The target was a bacterial protein containing a polymerase nucleotidyl transferase domain. Its binding site combined hydrophobic patches, largely on helices, with several acidic and basic side chains. The binder was a 112-residue nanobody.

Target sequence: MIDLNKIKSILIQLKPELLLKYPIASIGLFGSVVRDDFNTNSDIDIIVDFNGNIGIEFVTLAEELEQKLNRKVDLVSRGGIKQKYFNVIEPEIIYV

Starting nanobody: EVQLVESGGGLVQAGGSLRLSCVASGILIGFIPVAWYRQPPGNERDWVATILASYTFYADSVKGRFTVSRDNAKNTLYLQMNSLEPEDTATYYCWDDVKEIWGQGTLVTVSS

Modelled complex:
């Protein structure tokens, strides 16, 4: 069973190579994975802020994270969501 | 090209239920905020519900009666509408919050 600590460890190990491939400013976990309701069927919610242009690479990043985490990932771009939604998410984000 | 196609509207009695669908193409709805809006006859479009990752958000007027969900494998957004009232009569639209694109709409009429 993958839990929050294992997911954080995997992301911390992956982060240096991801930063070389993608214009990532920050990457964080949120949603059920950081709460008590995470289970074997839960997707991993990941929020990324970018400091450069991103196009089709967004989908490639999501697929790479799914492969490395061996689990479905809901990848969200910080720049792609309005402040009102971010205000709800922000307090629980755990950045790696 | 992004397209959003709503379906499932129709005539329903007060107290009844309907499930609306929005099939997306040209985008993957699992990665963006997607929403339902509705436009009552002669009025402006009103926000109904938004889904983002594992989060759902609802207008006060529909909380407890409507449920937004999605099926990422079918690239489809859903709105389950229960306990319908005549005030829910509207054309319902799917909205891509990033591309700012509307679907064509599906009409829901709730009769007394």
């Amino acid at each position: 069973m993958i839990d929050l600590n294992k997911i954080k460890s995997i992301l911390i190990q992956l982060k240096p190579e991801l930063l070389l491939k993608y214009p990532i400013a920050s990457i964080g976990l949120f949603g059920s994975v950081v709460r008590d309701d995470f289970n074997t069927n839960s997707d991993i919610d990941i929020i990324v802020d970018f400091n450069g242009n991103i196009g089709i690479e967004f989908v490639t990043l999501a697929e790479e994270l799914e492969q490395k985490l061996n689990r479905k990932v809901d990848l969200v771009s910080r720049g792609g969501i309005k402040q009102k939604y971010f205000n709800v998410i922000e307090p629980e984000i755990i950045y790696v | 090209e992004v397209q959003l196609v709503e379906s499932g509207g129709g005539l329903v009695q007060a107290g009844g239920s309907l499930r609306l669908s929005c099939v997306a193409s040209g985008i993957l709805i699992g990665f963006i905020p997607v929403a339902w809006y509705r436009q009552p006859p002669g009025n402006e479009r009103d926000w109904v519900a938004t889904i983002l990752a594992s989060y759902t958000f609802y207008a006060d007027s529909v909380k407890g009666r409507f449920t937004v969900s999605r099926d990422n494998a079918k690239n489809t957004l859903y709105l389950q509408m229960n306990s319908l009232e005549p005030e829910d009569t509207a054309t319902y639209y799917c909205w891509d919050d990033v591309k700012e694109i509307w679907g064509q709409g599906t009409l829901v009429t709730v009769s007394s």

All structures and binding effects described here were computed, not measured. Numbering is sequential along each chain and follows no antibody scheme.

At the start, the binder's CDR1 rested Phe31 against target Phe58, Ala62 and Leu75. CDR2 covered target Phe30, Val76, Ile81, Tyr85, Val88 and Ile89. In CDR3, Asp97 formed a salt bridge with target Lys82, while framework Arg70 paired with target Asp74.

## Design 1: A53I and D97N

With A53I and D97N, predicted binding came out weaker than for the starting nanobody, which remained the running best. Ala53 in CDR2 had touched target Phe30, and binder Asp97 had paired with target Lys82. The variant could not be placed reliably, so added bulk, lost charge or both may have been responsible.

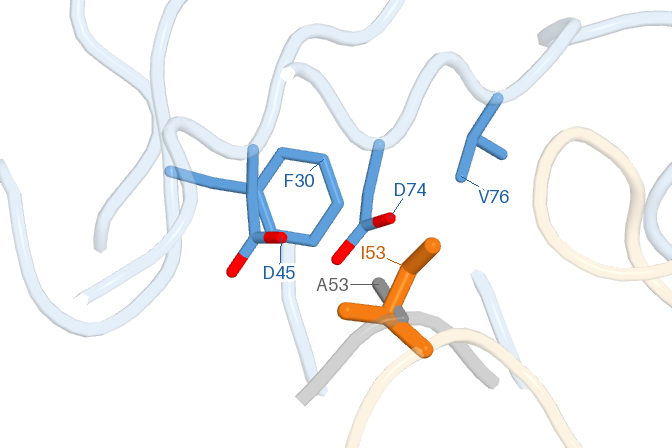
A53I beside target Phe30, Asp45, Asp74 and Val76, with the old side chain gray, the new one orange and target residues blue. These views use one predicted model apiece and draw its polar contacts as dashes; the description keeps to bonds found in a majority of the models.

## Design 2: A53V and F57T

For A53V with F57T, the computed verdict was a loss. These CDR2 mutations put a branched side chain beside target Phe30 and removed the ring lying against target Tyr85 and Val88. No dependable structure emerged, and the two effects could not be separated.

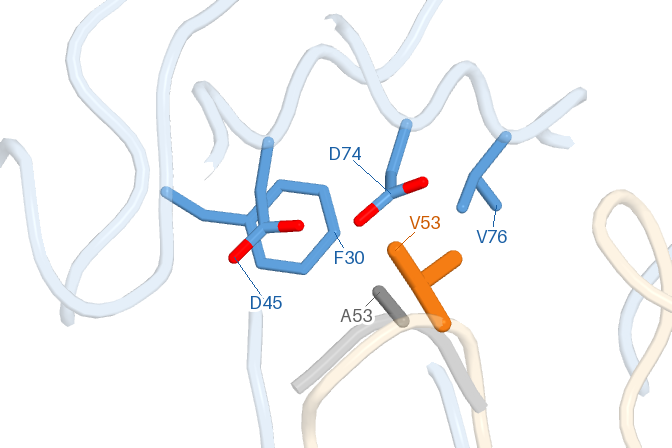
A53V with target Phe30, Asp45, Asp74 and Val76.

## Design 3: F31H

By the model's reckoning, the F31H variant was a far stronger binder, and it became the running best. In CDR1, histidine kept phenylalanine's contacts with target Phe58 and Leu75, exchanged Ala62 for Asp74, and hydrogen-bonded to the Leu75 backbone. A smaller ring able both to pack and to engage a strand's backbone probably explained the gain.

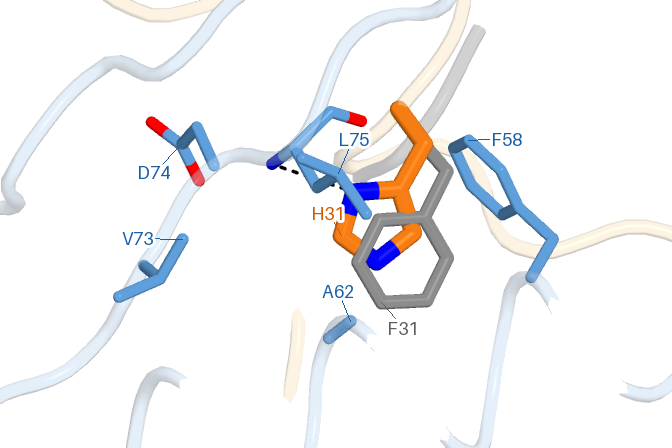
F31H among target Phe58, Ala62, Asp74 and Leu75.

## Design 4: P33K and F57L

P33K with F57L gave a large predicted loss of affinity. Pro33 in CDR1 had started out against target Ile81 and Tyr85, and binder Phe57 lay on Tyr85 and Val88. The variant's position was uncertain, but a charge and a smaller side chain may both have suited this hydrophobic patch poorly.

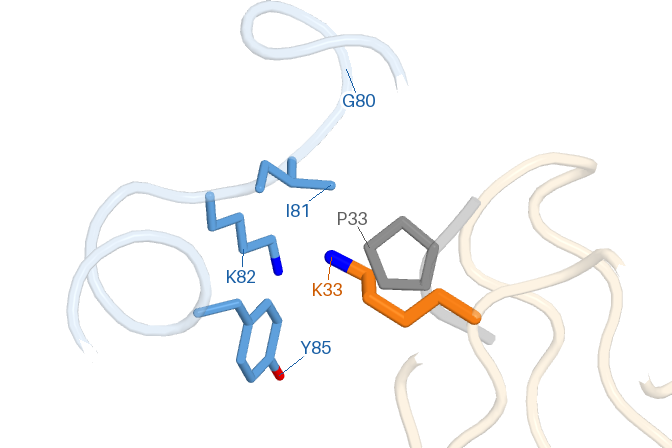
P33K near target Gly80, Ile81, Lys82 and Tyr85.

## Design 5: H31Y

With H31Y, modelled binding came out far weaker than for the running best. Tyrosine touched target Phe58 and Ala62 but gave up Asp74 and Leu75, including the backbone hydrogen bond. Binder Pro33, Leu52 and Ser54 each lost an interaction too, suggesting that the larger ring had shifted the nanobody.

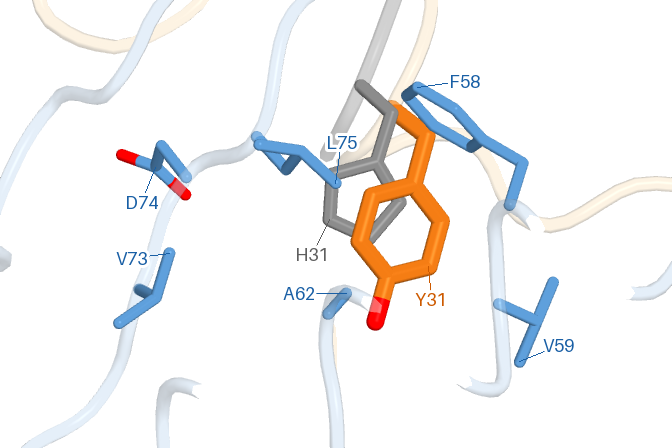
H31Y among target Phe58, Ala62, Asp74 and Leu75.

## Design 6: G30R and H31Y

The computed verdict on G30R with H31Y was a gain, and both were carried forward. Gly30 in CDR1 had only grazed target Asp74. Arginine formed salt bridges with target Glu66 and Asp74 and a hydrogen bond to the Val73 backbone, despite the nearby positive charge of Lys72. Binder Tyr31 lay against target Phe58, Ala62 and Leu75 without histidine's hydrogen bond, while binder Pro33 and Asn72 each lost an interaction.

Since H31Y alone had been unfavorable, G30R made the difference, probably by anchoring the loop to the acidic patch.

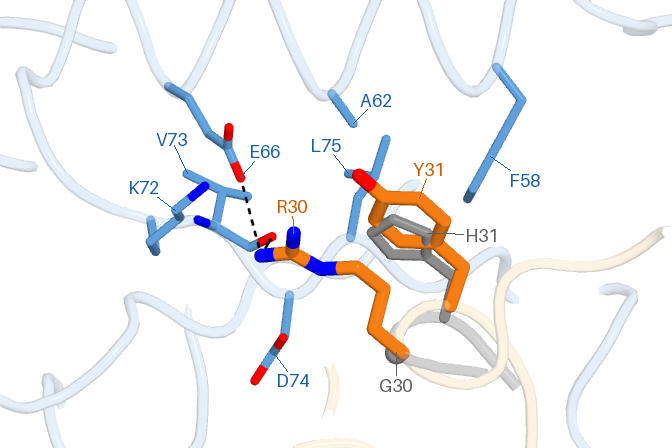
G30R and H31Y with target Phe58, Glu66, Lys72, Val73, Asp74 and Leu75.

## Design 7: L52M and D97S

The model rated the variant with L52M and D97S a far weaker binder than the running best. Leu52 in CDR2 had nestled among target Val76, Ile81, Tyr85 and Ile89. Methionine was more flexible, and serine could not reproduce binder Asp97's salt bridge. Either could have mattered, and no reliable complex was obtained.

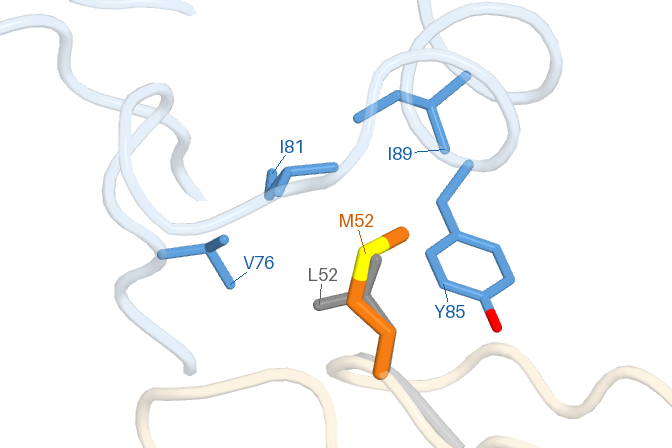
L52M among target Val76, Ile81, Tyr85 and Ile89.

## Design 8: S54W and Y55D

For S54W with Y55D, the predicted outcome was a large loss of affinity. In CDR2, Ser54 had hydrogen-bonded to target Asp45, while Tyr55 had covered target Phe30, Gly31, Val88 and Ile89 and bonded to Arg35 and Glu92. The variant found no convincing fit. Tryptophan may have been too large, and aspartate may have been repelled by nearby acids.

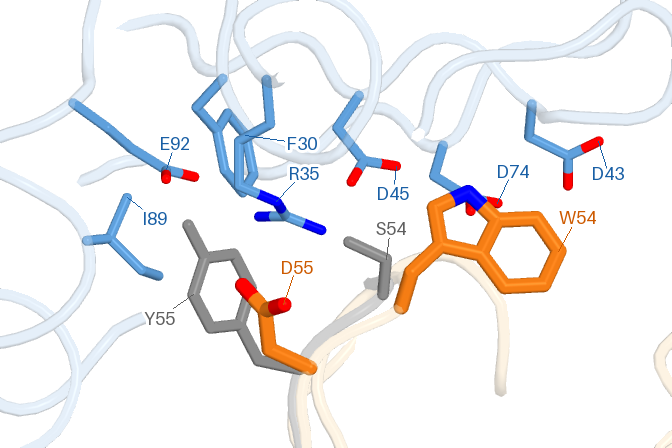
S54W and Y55D laid onto the earlier design's pose, with target Phe30, Arg35, Asp45, Ile89 and Glu92.

## Design 9: F57L and W95E

With F57L and W95E, predicted binding came out far weaker than for the running best. Binder Leu57 still reached target Val88 but not Tyr85. Trp95 in CDR3 had only brushed target Lys82, and glutamate made no lasting contact. Binder Pro33 and Asp97 gained interactions, but these apparently did not offset the lost packing, which extended to target Gly80 and Ile81.

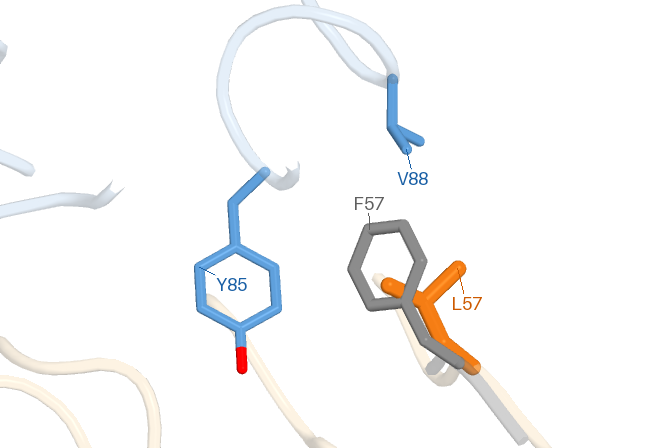
F57L beside target Tyr85 and Val88.

## Design 10: F57M

F57M was computed to be a loss. Methionine kept target Tyr85 but let go of Val88. Binder Pro33 and Asp97 gained contacts with that tyrosine, while binder Thr50 lost its hydrogen bond to it and binder Val98 left target Gly80. A flat phenyl ring seemed better able to span the two helix residues than a flexible chain.

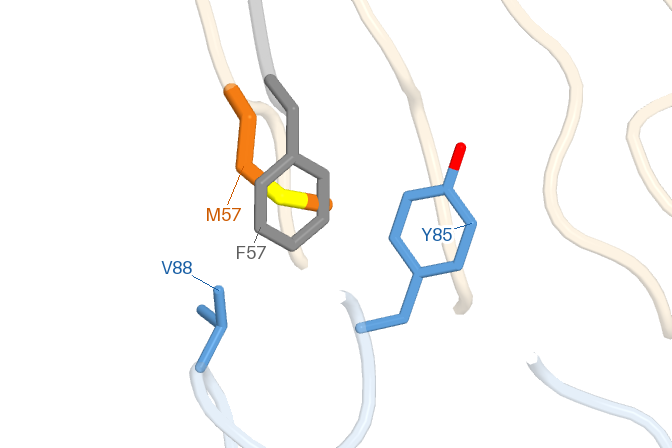
F57M beside target Tyr85 and Val88.

## Design 11: S54T

By the model's reckoning, the S54T variant was a weaker binder than the running best. Threonine preserved the hydrogen bond to target Asp45, but neighboring binder Tyr55 lost its bond to target Arg35. The extra methyl group may have nudged a closely fitted part of CDR2.

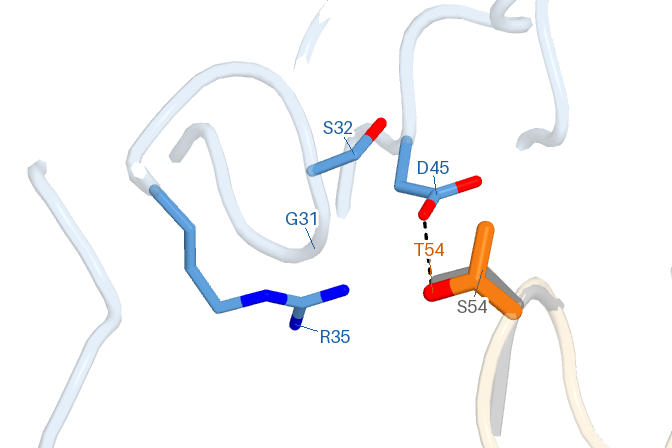
S54T with target Gly31, Ser32, Arg35 and Asp45.

## Design 12: T50F and A53W

T50F with A53W brought a large predicted drop in affinity. Thr50 in CDR2 had both touched and hydrogen-bonded to target Tyr85, and binder Ala53 had sat against target Phe30. The new complex was poorly defined, plausibly because two large rings could not fit where small side chains had been.

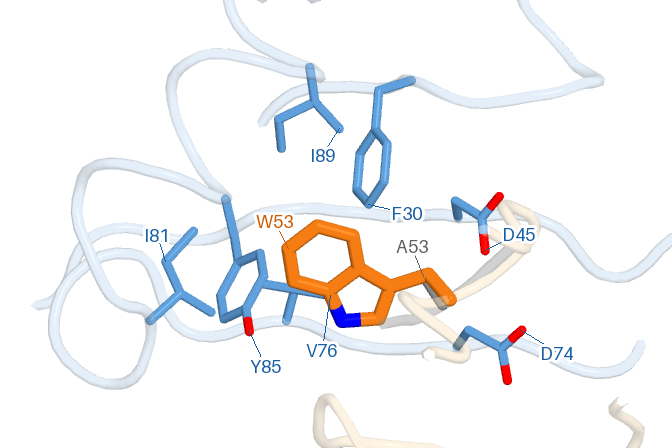
A53W with target Phe30, Asp45, Val76, Ile81 and Tyr85.

## Design 13: L52V and Y55F

With L52V and Y55F, modelled binding came out stronger, and this design became the running best. Binder Val52 kept target Ile81, Tyr85 and Ile89 but no longer reached Val76. Binder Phe55 gave up the hydrogen bonds to target Arg35 and Glu92 and lay against Phe30, Val88, Ile89 and Glu92.

Elsewhere, binder Arg30 gained a salt bridge to target Asp43, and binder Glu100 lost one to target Lys82. These mixed changes did not clearly explain the gain, though the tyrosine hydroxyl appeared dispensable.

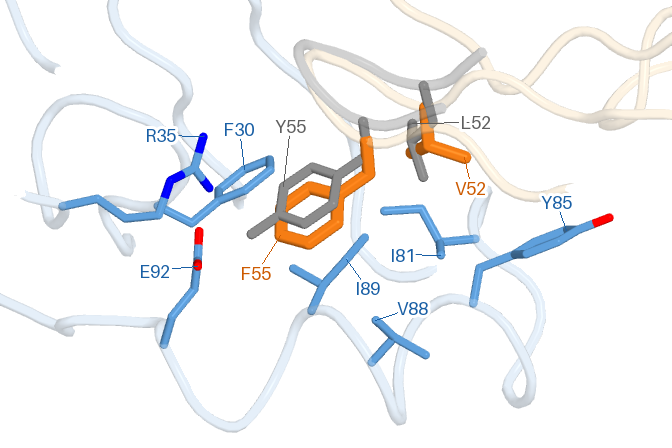
L52V and Y55F with target Phe30, Arg35, Ile81, Tyr85, Ile89 and Glu92.

## Design 14: T50W and D97W

For T50W with D97W, the computed verdict was a heavy loss. Tryptophans replaced the binder's small polar partners for target Tyr85 and Lys82, and no trustworthy arrangement resulted. Crowding and the missing salt bridge were both plausible causes.

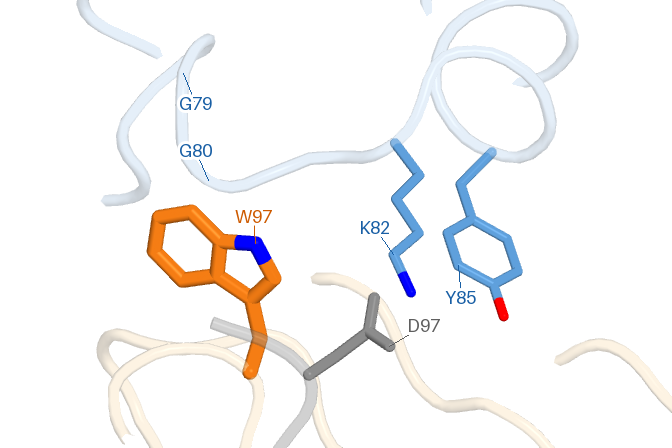
D97W laid onto the earlier design's pose, with target Gly79, Gly80, Lys82 and Tyr85.

## Design 15: D97K

The model judged the D97K variant a far weaker binder than the running best. The mutation reversed the charge facing target Lys82, presumably turning attraction into repulsion. The resulting complex was too uncertain to show new contacts.

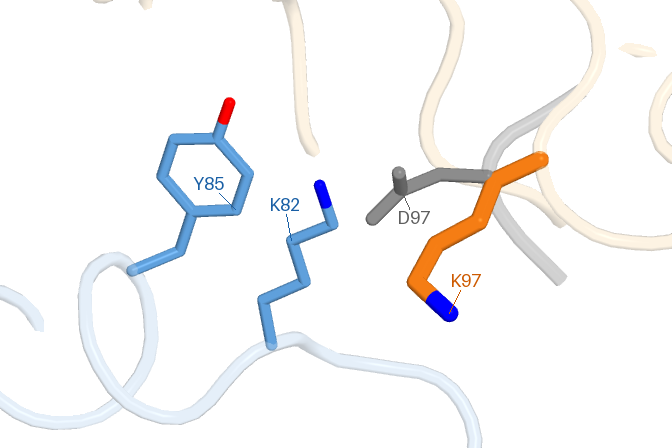
D97K near target Lys82 and Tyr85.

## Design 16: A53K

The predicted outcome of A53K was a large loss of affinity. Alanine had fitted against target Phe30, whereas the lysine variant had no well-defined placement. Although target acids lay nearby, there was probably too little room for a long, charged side chain.

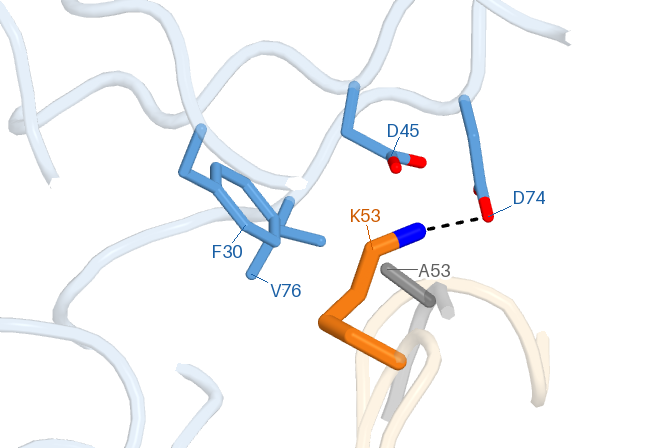
A53K with target Phe30, Asp45, Asp74 and Val76.

## Design 17: V52I and F55I

With V52I and F55I, predicted binding came out stronger than for the running best, and both were kept. Binder Ile52 touched target Ile81, Tyr85 and Ile89, as valine had. Binder Ile55 retained only target Phe30, while binder Phe57 picked up target Ile89. Binder Glu100 regained its salt bridge to target Lys82, and binder Arg30 lost its bridge to target Asp43. CDR2 may have settled more snugly, but neither mutation could be credited alone.

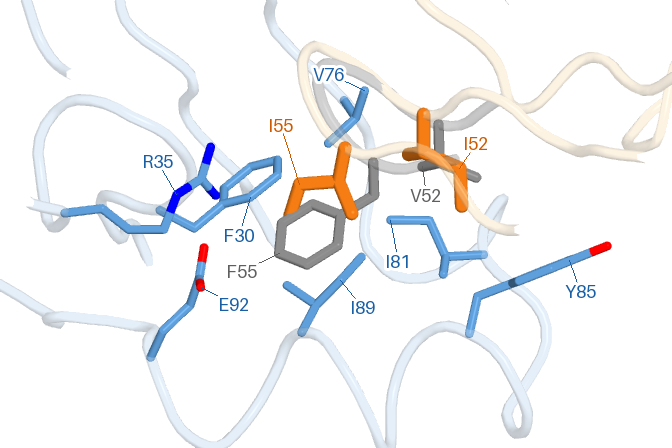
V52I and F55I with target Phe30, Val76, Ile81, Tyr85 and Ile89.

## Design 18: D97N

The computed verdict on D97N alone was a large loss. Asparagine still touched target Lys82, but a hydrogen bond replaced the salt bridge. Binder Glu100 also lost its bridge to that lysine, and binder Val98 left target Gly80. Because asparagine is nearly the same shape as aspartate, charge was the likely requirement.

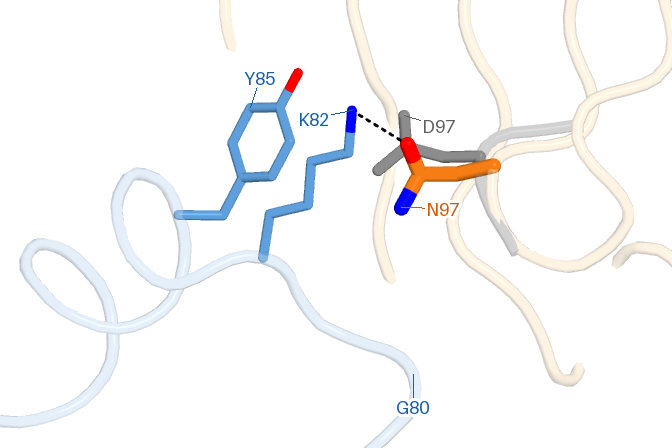
D97N near target Gly80, Lys82 and Tyr85.

## Design 19: Y31D and F57W

By the model's reckoning, Y31D with F57W made a far weaker binder than the running best. Binder Tyr31 had covered target Phe58, Ala62 and Leu75, and binder Phe57 had spanned target Tyr85, Val88 and Ile89. No clear binding mode emerged. A charge on the first hydrophobic patch or an oversized ring on the second could have been the cause.

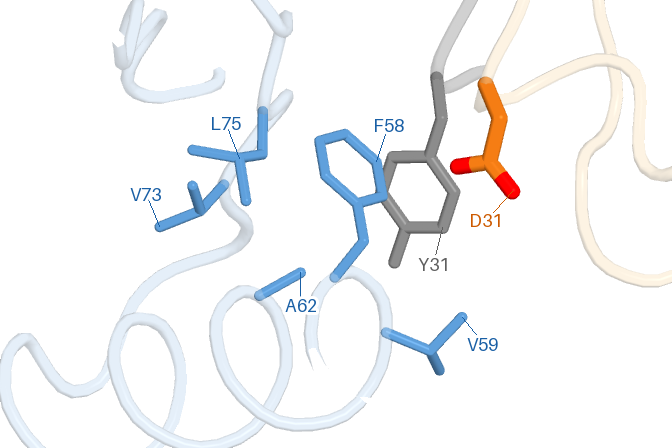
Y31D among target Phe58, Val59, Ala62, Val73 and Leu75.

## The final design and the target's preferences

Design 17 was the best overall and was predicted to bind far better than the starting nanobody. Its net mutations were G30R, F31Y, L52I and Y55I, and its interface was modelled with confidence.

Final nanobody: EVQLVESGGGLVQAGGSLRLSCVASGILIRYIPVAWYRQPPGNERDWVATIIASITFYADSVKGRFTVSRDNAKNTLYLQMNSLEPEDTATYYCWDDVKEIWGQGTLVTVSS

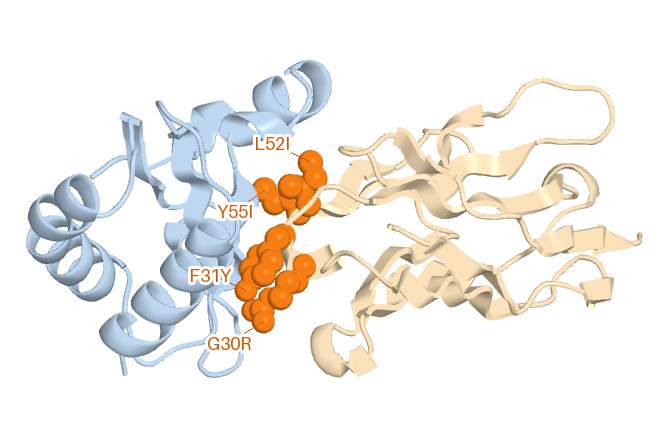
The whole final complex, with the target pale blue, the binder pale orange and side chains that differ from the start as orange spheres.

The predictions favored hydrophobic packing flanked by matched charges. In CDR1, that meant Arg30 facing target Glu66 and Asp74, and a ring at binder position 31 against target Phe58 and Leu75. Histidine served well there, whereas tyrosine was part of a gain only alongside Arg30. In CDR3, they favored a negative Asp97 facing target Lys82, supported by binder Glu100. Framework Arg70 added a salt bridge to target Asp74.

In CDR2, they favored a branched aliphatic residue at position 52 against target Ile81, Tyr85 and Ile89, small Ala53 and hydrophobic Ile55 against target Phe30, and Ser54 bonded to target Asp45. Binder Phe57 was preferred across target Tyr85 and Val88. Binder Pro33 and Thr50 also lined the interface, but were changed only in pairs, so their individual needs were less certain.

The predictions argued against neutralizing or reversing the charge at binder position 97, enlarging positions 53 or 54, and replacing the phenyl ring at 57. More tentatively, they disfavored bulky rings at 50 and charges at 31 or 33.